Biochemist: What are the two sequences?

Structural biologist: The target is a DUF7718 domain-containing protein from Bacteria candidate phyla, possibly just one domain of it: MAEKRYLLPVWTDTRIRHYHRTEGRRIVEFSLQLEVEVQGAWREVIRYDTAHDFAHIDRFTLPGKRRKERLELEYAEALTRAERDLKHNWYAYRERFLRGEFP

The starting binder is a nanobody: QVQLQESGGGLVQTGGSLRLSCKASGRTSNIFVMAWSRQAPGKQREFVASIFWRDGDTYYSGSVKGRFTVSRDNAKETVYLQMNDLKPEDSAVYYCAALRVIPEDDPPGRASYWGRGTQVTVSS

Computed backbone of the complex, before any changes:
């Protein structure tokens, strides 16, 4: 069983918080969260994770609203999608979040 | 602990091209992302393009996608920004940044280093 935890900065005020755990070759849990620093505090923007035994996406607004959706993918596929999505779309997500919109 | 030096800026006509370079020196082993930003007078600094140091994946702001290309030469510890089809609104000081991986449970460390910038001016 192996765990990996790290922060991946994509911009000076924007980062991906990465966690995953494996058993053998199988992904058994993960969490990837895009975060933006606002007024000295890191704020959650969008999170892919496997809480509650399935993959899902949480989206957050600057004022604090939350929207959740189930992701109908096996965990390895869900992790790959999450990595690609956050790496390629962080700028757009950041801009929407800073305007008070859902990412 | 990381020093960055941009070069290649200058004056160019609308529709022209420039290539910027950013050389990194010092403790470069944990650089994760190299990025370009720009700042025009009276405006906030904005993201332009970035490249993952190890796998070479690239990301662009919408305003430059399709016109600018970021690339790297890891042996020279240098990142490049090829700017094509330049427009007057691309005029700015362009800055290079190096962004480092941070272990999640490590005390806050300096996550970013910046160059002094290079001026790009695009005339009509």
């Amino acid at each position: 069983m192996a765990e990996k935890r790290y922060l991946l900065p994509v911009w000076t005020d924007t980062r991906i918080r990465h966690y995953h755990r494996t058993e053998g070759r199988r992904i058994v849990e993960f969490s990837l969260q895009l975060e933006v620093e606002v007024q000295g505090a890191w704020r959650e923007v969008i999170r892919y994770d496997t809480a509650h035994d399935f993959a899902h996406i949480d989206r957050f607004t600057l004022p604090g609203k939350r929207r959740k959706e189930r992701l109908e993918l096996e965990y390895a596929e869900a992790l790959t999608r999450a990595e690609r999505d956050l790496k390629h779309n962080w700028y757009a997500y950041r801009e929407r979040f800073l305007r008070g919109e859902f990412p | 602990q990381v020093q960055l030096q941009e070069s290649g800026g200058g004056l160019v006509q609308t529709g022209g091209s420039l290539r910027l370079s950013c050389k990194a020196s010092g403790r470069t082993s944990n650089i994760f992302v190299m990025a370009w930003s720009r700042q025009a007078p009276g405006k906030q600094r904005e993201f332009v393009a970035s490249i993952f140091w190890r796998d070479g994946d690239t990301y662009y702001s919408g305003s430059v996608k399709g016109r600018f290309t970021v690339s790297r030469d890891n042996a020279k510890e240098t990142v490049y920004l090829q700017m094509n089809d330049l427009k007057p609104e691309d005029s700015a000081v362009y800055y290079c940044a190096a962004l480092r991986v941070i272990p999640e449970d490590d005390p806050p460390g300096r996550a970013s280093y910046w160059g002094r910038g290079t001026q790009v001016t695009v005339s009509s």

Biochemist: Where does it sit?

Structural biologist: On the target's strand residues Arg5 to Trp11, Arg17 and Glu37, loop residue Thr12, and helical Lys87, His88, Trp90 and Tyr91. Numbering is sequential along each chain, with no antibody scheme. Every structure and outcome here comes from computer prediction, with no lab measurement.

Biochemist: The first variant has F52L and L99R. Binder Phe52, in CDR2, touches target Lys87, and Leu99, in CDR3, lies against target Pro9, Val10 and Trp11. Is predicted binding worse or better?

Structural biologist: Far worse, by prediction. No reliable binding arrangement emerges. Arginine may bring an unwelcome charge to that hydrophobic patch.

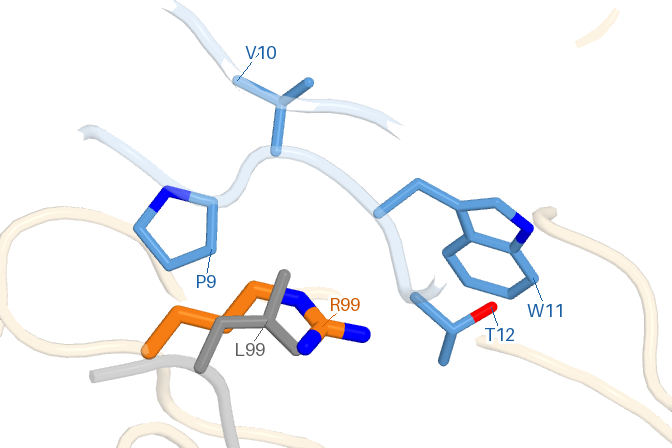
L99R near target Pro9 to Thr12, with the old side chain gray, the new one orange and target residues blue. Each close-up shows one of several predicted models, with close polar atoms joined by dashes; only those that persist from model to model count as bonds in the text.

Biochemist: Can you tell me how L99R fares with D55V, which replaces the CDR2 aspartate salt-bridged to target Lys87?

Structural biologist: Far worse, most likely, again with no dependable complex. Valine cannot form that bridge, though the shared Arg99 is the common suspect.

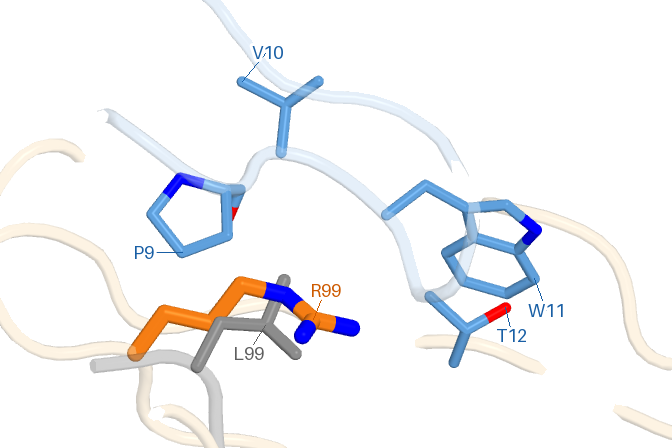
L99R beside target Pro9, Val10, Trp11 and Thr12.

Biochemist: P107A and A111P change CDR3 residues without steady target contacts. Does the modelled complex tighten or loosen?

Structural biologist: It tightens, making this the baseline. Pro111 only grazes target Pro9, and binder Glu104 loses its bridge to target Arg5, so contacts don't explain it. Moving a proline may favor a better loop shape.

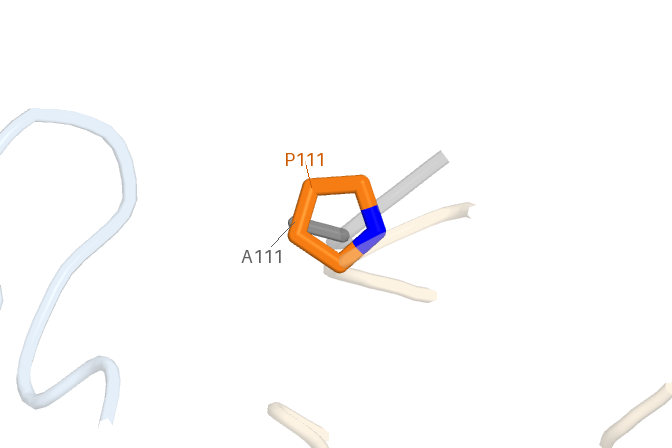
A111P, with no target residue close enough to draw.

Biochemist: Next, F32I, A35M and Y59W. In CDR1, Phe32 touches target Leu8, and Ala35 target Trp11. CDR2's Tyr59 hydrogen-bonds to target Lys87's backbone and His88. Is this variant expected to bind less well than the baseline?

Structural biologist: Yes, much weaker binding is predicted, and the binder cannot be placed confidently. The bulkier methionine and tryptophan may crowd the interface.

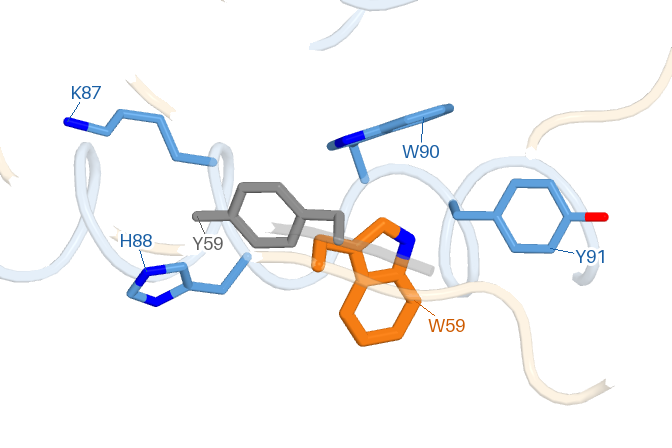
Y59W near target Lys87, His88, Trp90 and Tyr91.

Biochemist: Hypothetically, what do Y59R and L99P do at those helix and strand contacts?

Structural biologist: Predicted binding is far worse, with no credible arrangement. Arginine may be repelled by target Lys87, and proline could distort the base of CDR3.

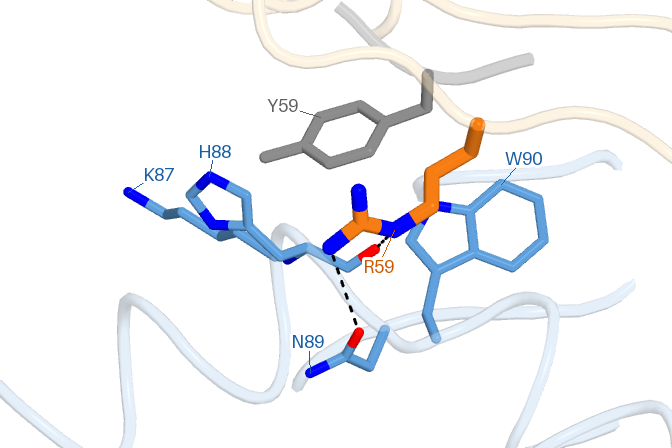
Y59R near target Lys87 to Trp90.

Biochemist: In CDR3, Ile102 makes a backbone hydrogen bond with target Leu7, and Pro103 brushes target Arg5 and Tyr6. Do I102F and P103D improve or worsen predicted binding?

Structural biologist: They most likely worsen it. Phe102 keeps the bond and rests against Leu7, but binder Glu104 loses its backbone bond to Arg5. Perhaps the proline holds this stretch in register.

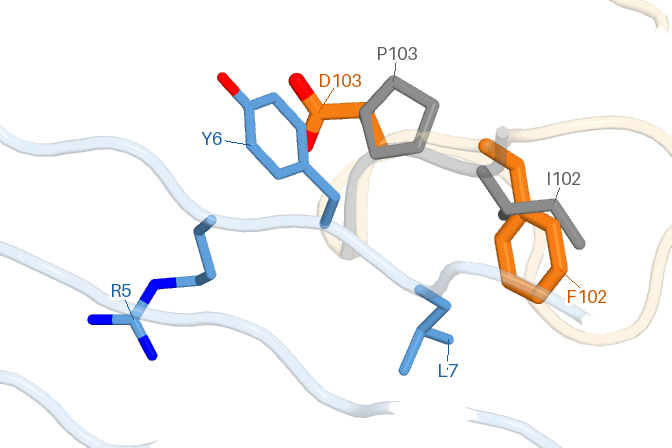
I102F and P103D along target Arg5, Tyr6 and Leu7.

Biochemist: Now V33T, R100K and S112T. CDR1's Val33 skims target Pro9 and Val10, Arg100 skims target Leu7 and Pro9, and Ser112 has no steady partner. Is the modelled complex tighter or looser?

Structural biologist: Tighter in the model, and all three join the baseline. Thr33 hydrogen-bonds to Pro9's backbone, while Lys100 and Thr112 touch the target only lightly. Adding a hydroxyl at valine's size plausibly helps, though it isn't tested alone.

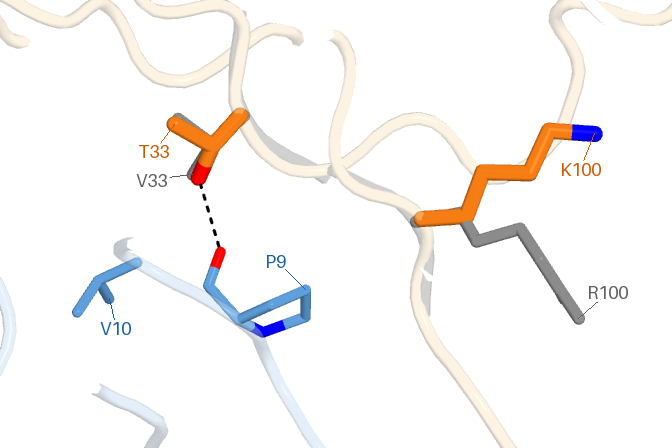
V33T and R100K near target Pro9 and Val10.

Biochemist: Binder Phe32 now covers target Leu8 and Pro9, and Phe52 target Val10 and Lys87. Is weaker binding expected with F32I and F52Q?

Structural biologist: Yes, far weaker in the prediction. Ile32 keeps both partners, but Gln52 hardly reaches the target, and binder Val101 leaves Leu8. Removing both rings may leave this surface poorly covered.

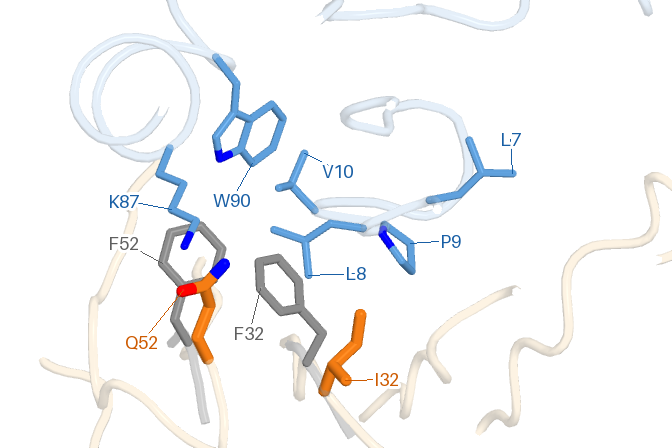
F32I and F52Q near target Leu8, Pro9, Val10 and Lys87.

Biochemist: Take T33I, F52E and Y59F, with binder Tyr59 now against target Trp90 and Tyr91. Hypothetically, worse or better?

Structural biologist: Far worse, as computed. Ile33 cannot make threonine's hydrogen bond, and Phe59 shifts to target Lys87 and His88. Glu52 bridges to Lys87, but binder Asp55 loses its bridge, so the new acid seems merely to displace the old.

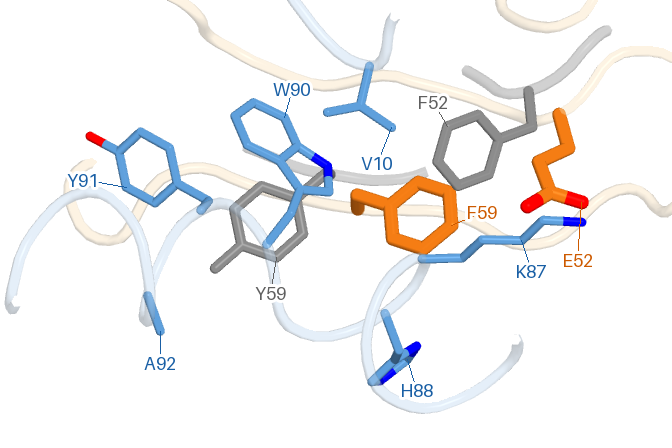
Y59F and F52E near target Val10, Lys87, His88, Trp90 and Tyr91.

Biochemist: Can you tell me whether F32Y and F52G, at those two phenylalanines, help or hurt?

Structural biologist: Most likely neither, so the baseline stays. Gly52 has no steady contact, while Tyr32 holds target Leu8 and Pro9 and reaches Lys87. The ring at 32 may compensate for the one lost.

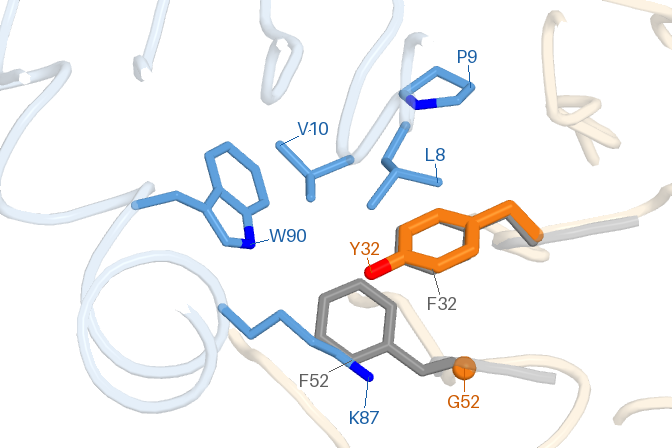
F32Y and F52G near target Leu8, Pro9, Val10 and Lys87.

Biochemist: Next come Y59F, L99V and E104D. Binder Leu99 touches target Pro9 and Trp11, and Glu104 bridges target Arg5 and Arg17. Does the modelled complex tighten or loosen?

Structural biologist: It loosens greatly. Val99 loses Trp11 and Asp104 loses Arg17, probably because both are shorter. Phe59, lacking the hydroxyl, again shifts to target Lys87 and His88.

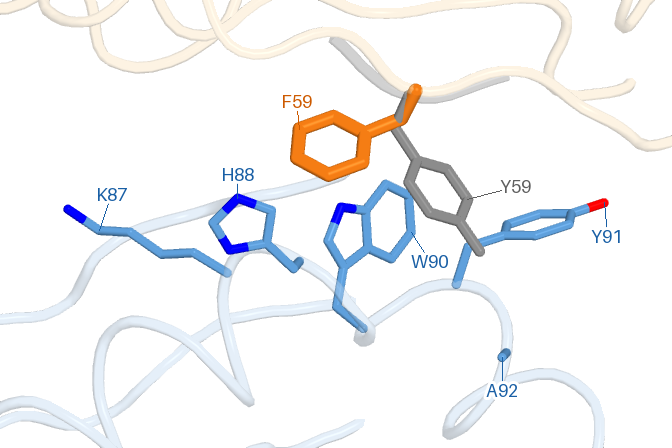
Y59F near target Lys87, His88, Trp90 and Tyr91.

Biochemist: F52L replaces the ring on target Val10 and Lys87, and G109K a CDR3 glycine with no steady contact. Is this variant expected to bind less well?

Structural biologist: No, better binding is predicted, and this becomes the baseline. Leu52 keeps Lys87, Lys109 finds no steady partner, and binder Arg110 gains a salt bridge to target Glu37. Either substitution could be responsible.

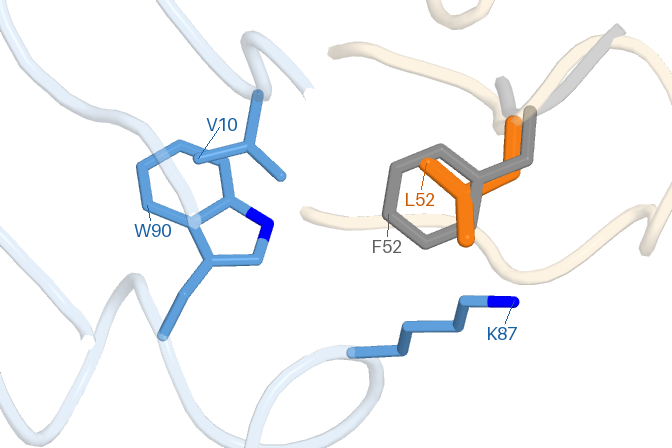
F52L near target Val10, Lys87 and Trp90.

Biochemist: Consider F32G, D55P and D106Y. Binder Phe32 spans target Leu8, Pro9 and Lys87, Asp55 bridges Lys87, and Asp106 lacks steady contacts. Hypothetically, worse or better?

Structural biologist: Far worse, the prediction says. Gly32 and Pro55 scarcely touch the target, and Tyr106 stays unengaged. Losing both ring and salt bridge is the likely cause.

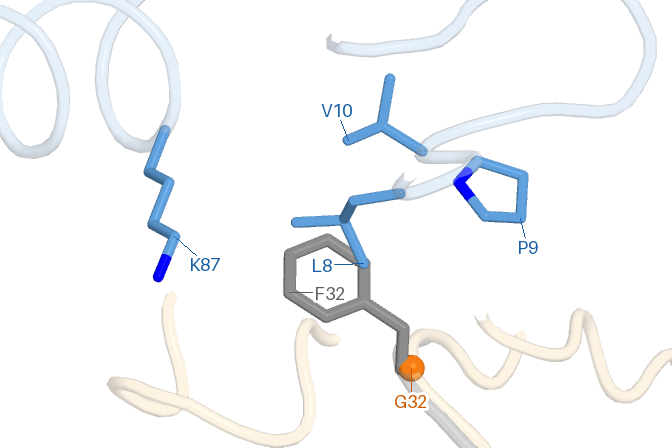
F32G near target Leu8, Pro9, Val10 and Lys87.

Biochemist: In CDR3, Val101 sits on target Tyr6 and Leu8, while Asp105 has no steady partner. Do V101I and D105E improve or worsen predicted binding?

Structural biologist: Most likely neither, and they aren't kept. Both are conservative and leave the contacts unchanged.

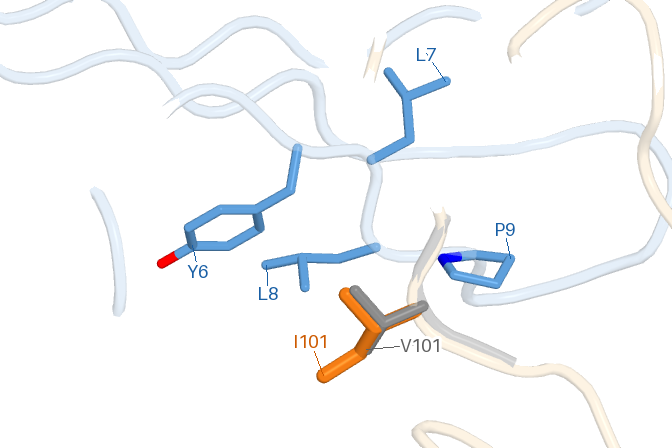
V101I beside target Tyr6 to Pro9.

Biochemist: Binder Leu52 touches target Lys87, while Tyr59 hydrogen-bonds to that lysine's backbone and touches target His88 and Trp90. Do L52W and Y59I tighten or loosen the modelled complex?

Structural biologist: They loosen it. Trp52 adds target Val10 and Ile16, and binder Asp57 bridges to Lys87. But Ile59 loses the hydrogen bond and binder Phe32 leaves Lys87, which may outweigh those gains.

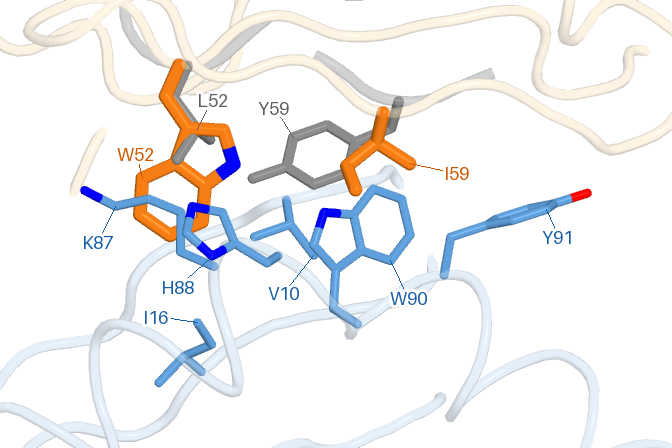
Y59I and L52W near target Val10, Ile16, Lys87, His88, Trp90 and Tyr91.

Biochemist: Now V101I with R110K. Binder Arg110 bridges target Glu37 and hydrogen-bonds to target Thr12's backbone. Is weaker binding predicted?

Structural biologist: No, comparable binding is expected, and the baseline stands. Ile101 keeps valine's partners, while Lys110 loses both of arginine's, suggesting those two are dispensable.

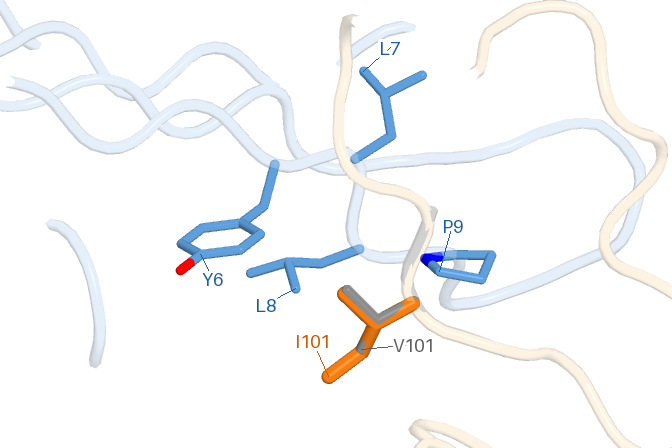
V101I near target Tyr6, Leu7, Leu8 and Pro9.

Biochemist: Binder Leu99 touches target Pro9, Trp11 and Thr12, and Ile102 meets target Leu7 through backbone and side chain. Hypothetically, are L99V and I102G worse or better?

Structural biologist: Far worse in the model. Val99 again misses Trp11, Gly102 lets go of Leu7, and the binder shifts position. Both probably weaken CDR3's modelled grip on the strand.

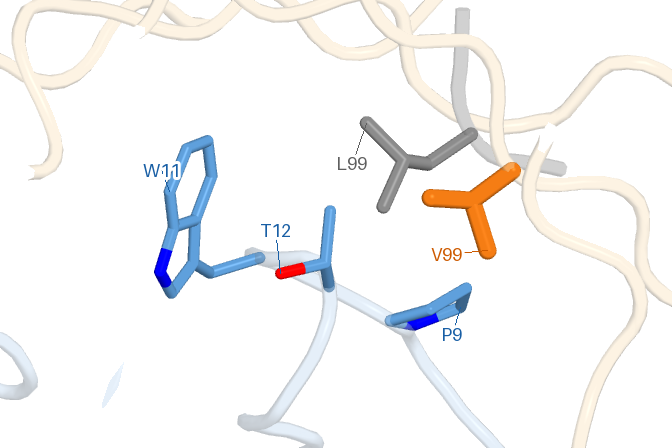
L99V near target Pro9, Trp11 and Thr12.

Biochemist: Which design is best overall?

Structural biologist: The one carrying V33T, F52L, R100K, P107A, G109K, A111P and S112T, confidently modelled and predicted to bind far better than the start: QVQLQESGGGLVQTGGSLRLSCKASGRTSNIFTMAWSRQAPGKQREFVASILWRDGDTYYSGSVKGRFTVSRDNAKETVYLQMNDLKPEDSAVYYCAALKVIPEDDAPKRPTYWGRGTQVTVSS

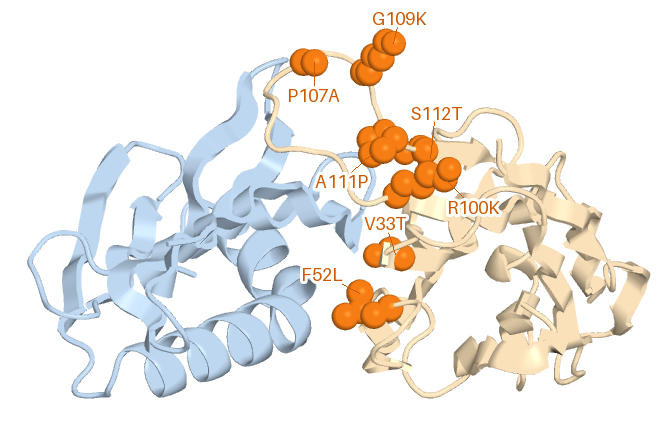
The final complex, target pale blue and binder pale orange, with side chains that differ from the start as orange spheres.

Biochemist: What does this target want from a binder?

Structural biologist: Substitutions came in groups, so individual roles are inferred. The predictions favor hydrophobic cover along the target's strand: an aromatic ring at binder position 32 over Leu8 and Pro9, leucine at 99 against Trp11, and valine or isoleucine at 101. Binder Ala35 and framework Phe47 also meet Trp11. Polar anchors are binder Thr33 to Pro9's backbone, Ile102's backbone to Leu7, and Glu104 reaching Arg5 and Arg17.

At the target's helix, they favor binder Tyr59 and Asp55 around Lys87, with leucine at 52, although that position and 110 allow some latitude. They disfavor variants that shorten Leu99 or put charge or proline there, replace Tyr59, remove the ring at 32, or disturb the Ile102 to Glu104 stretch.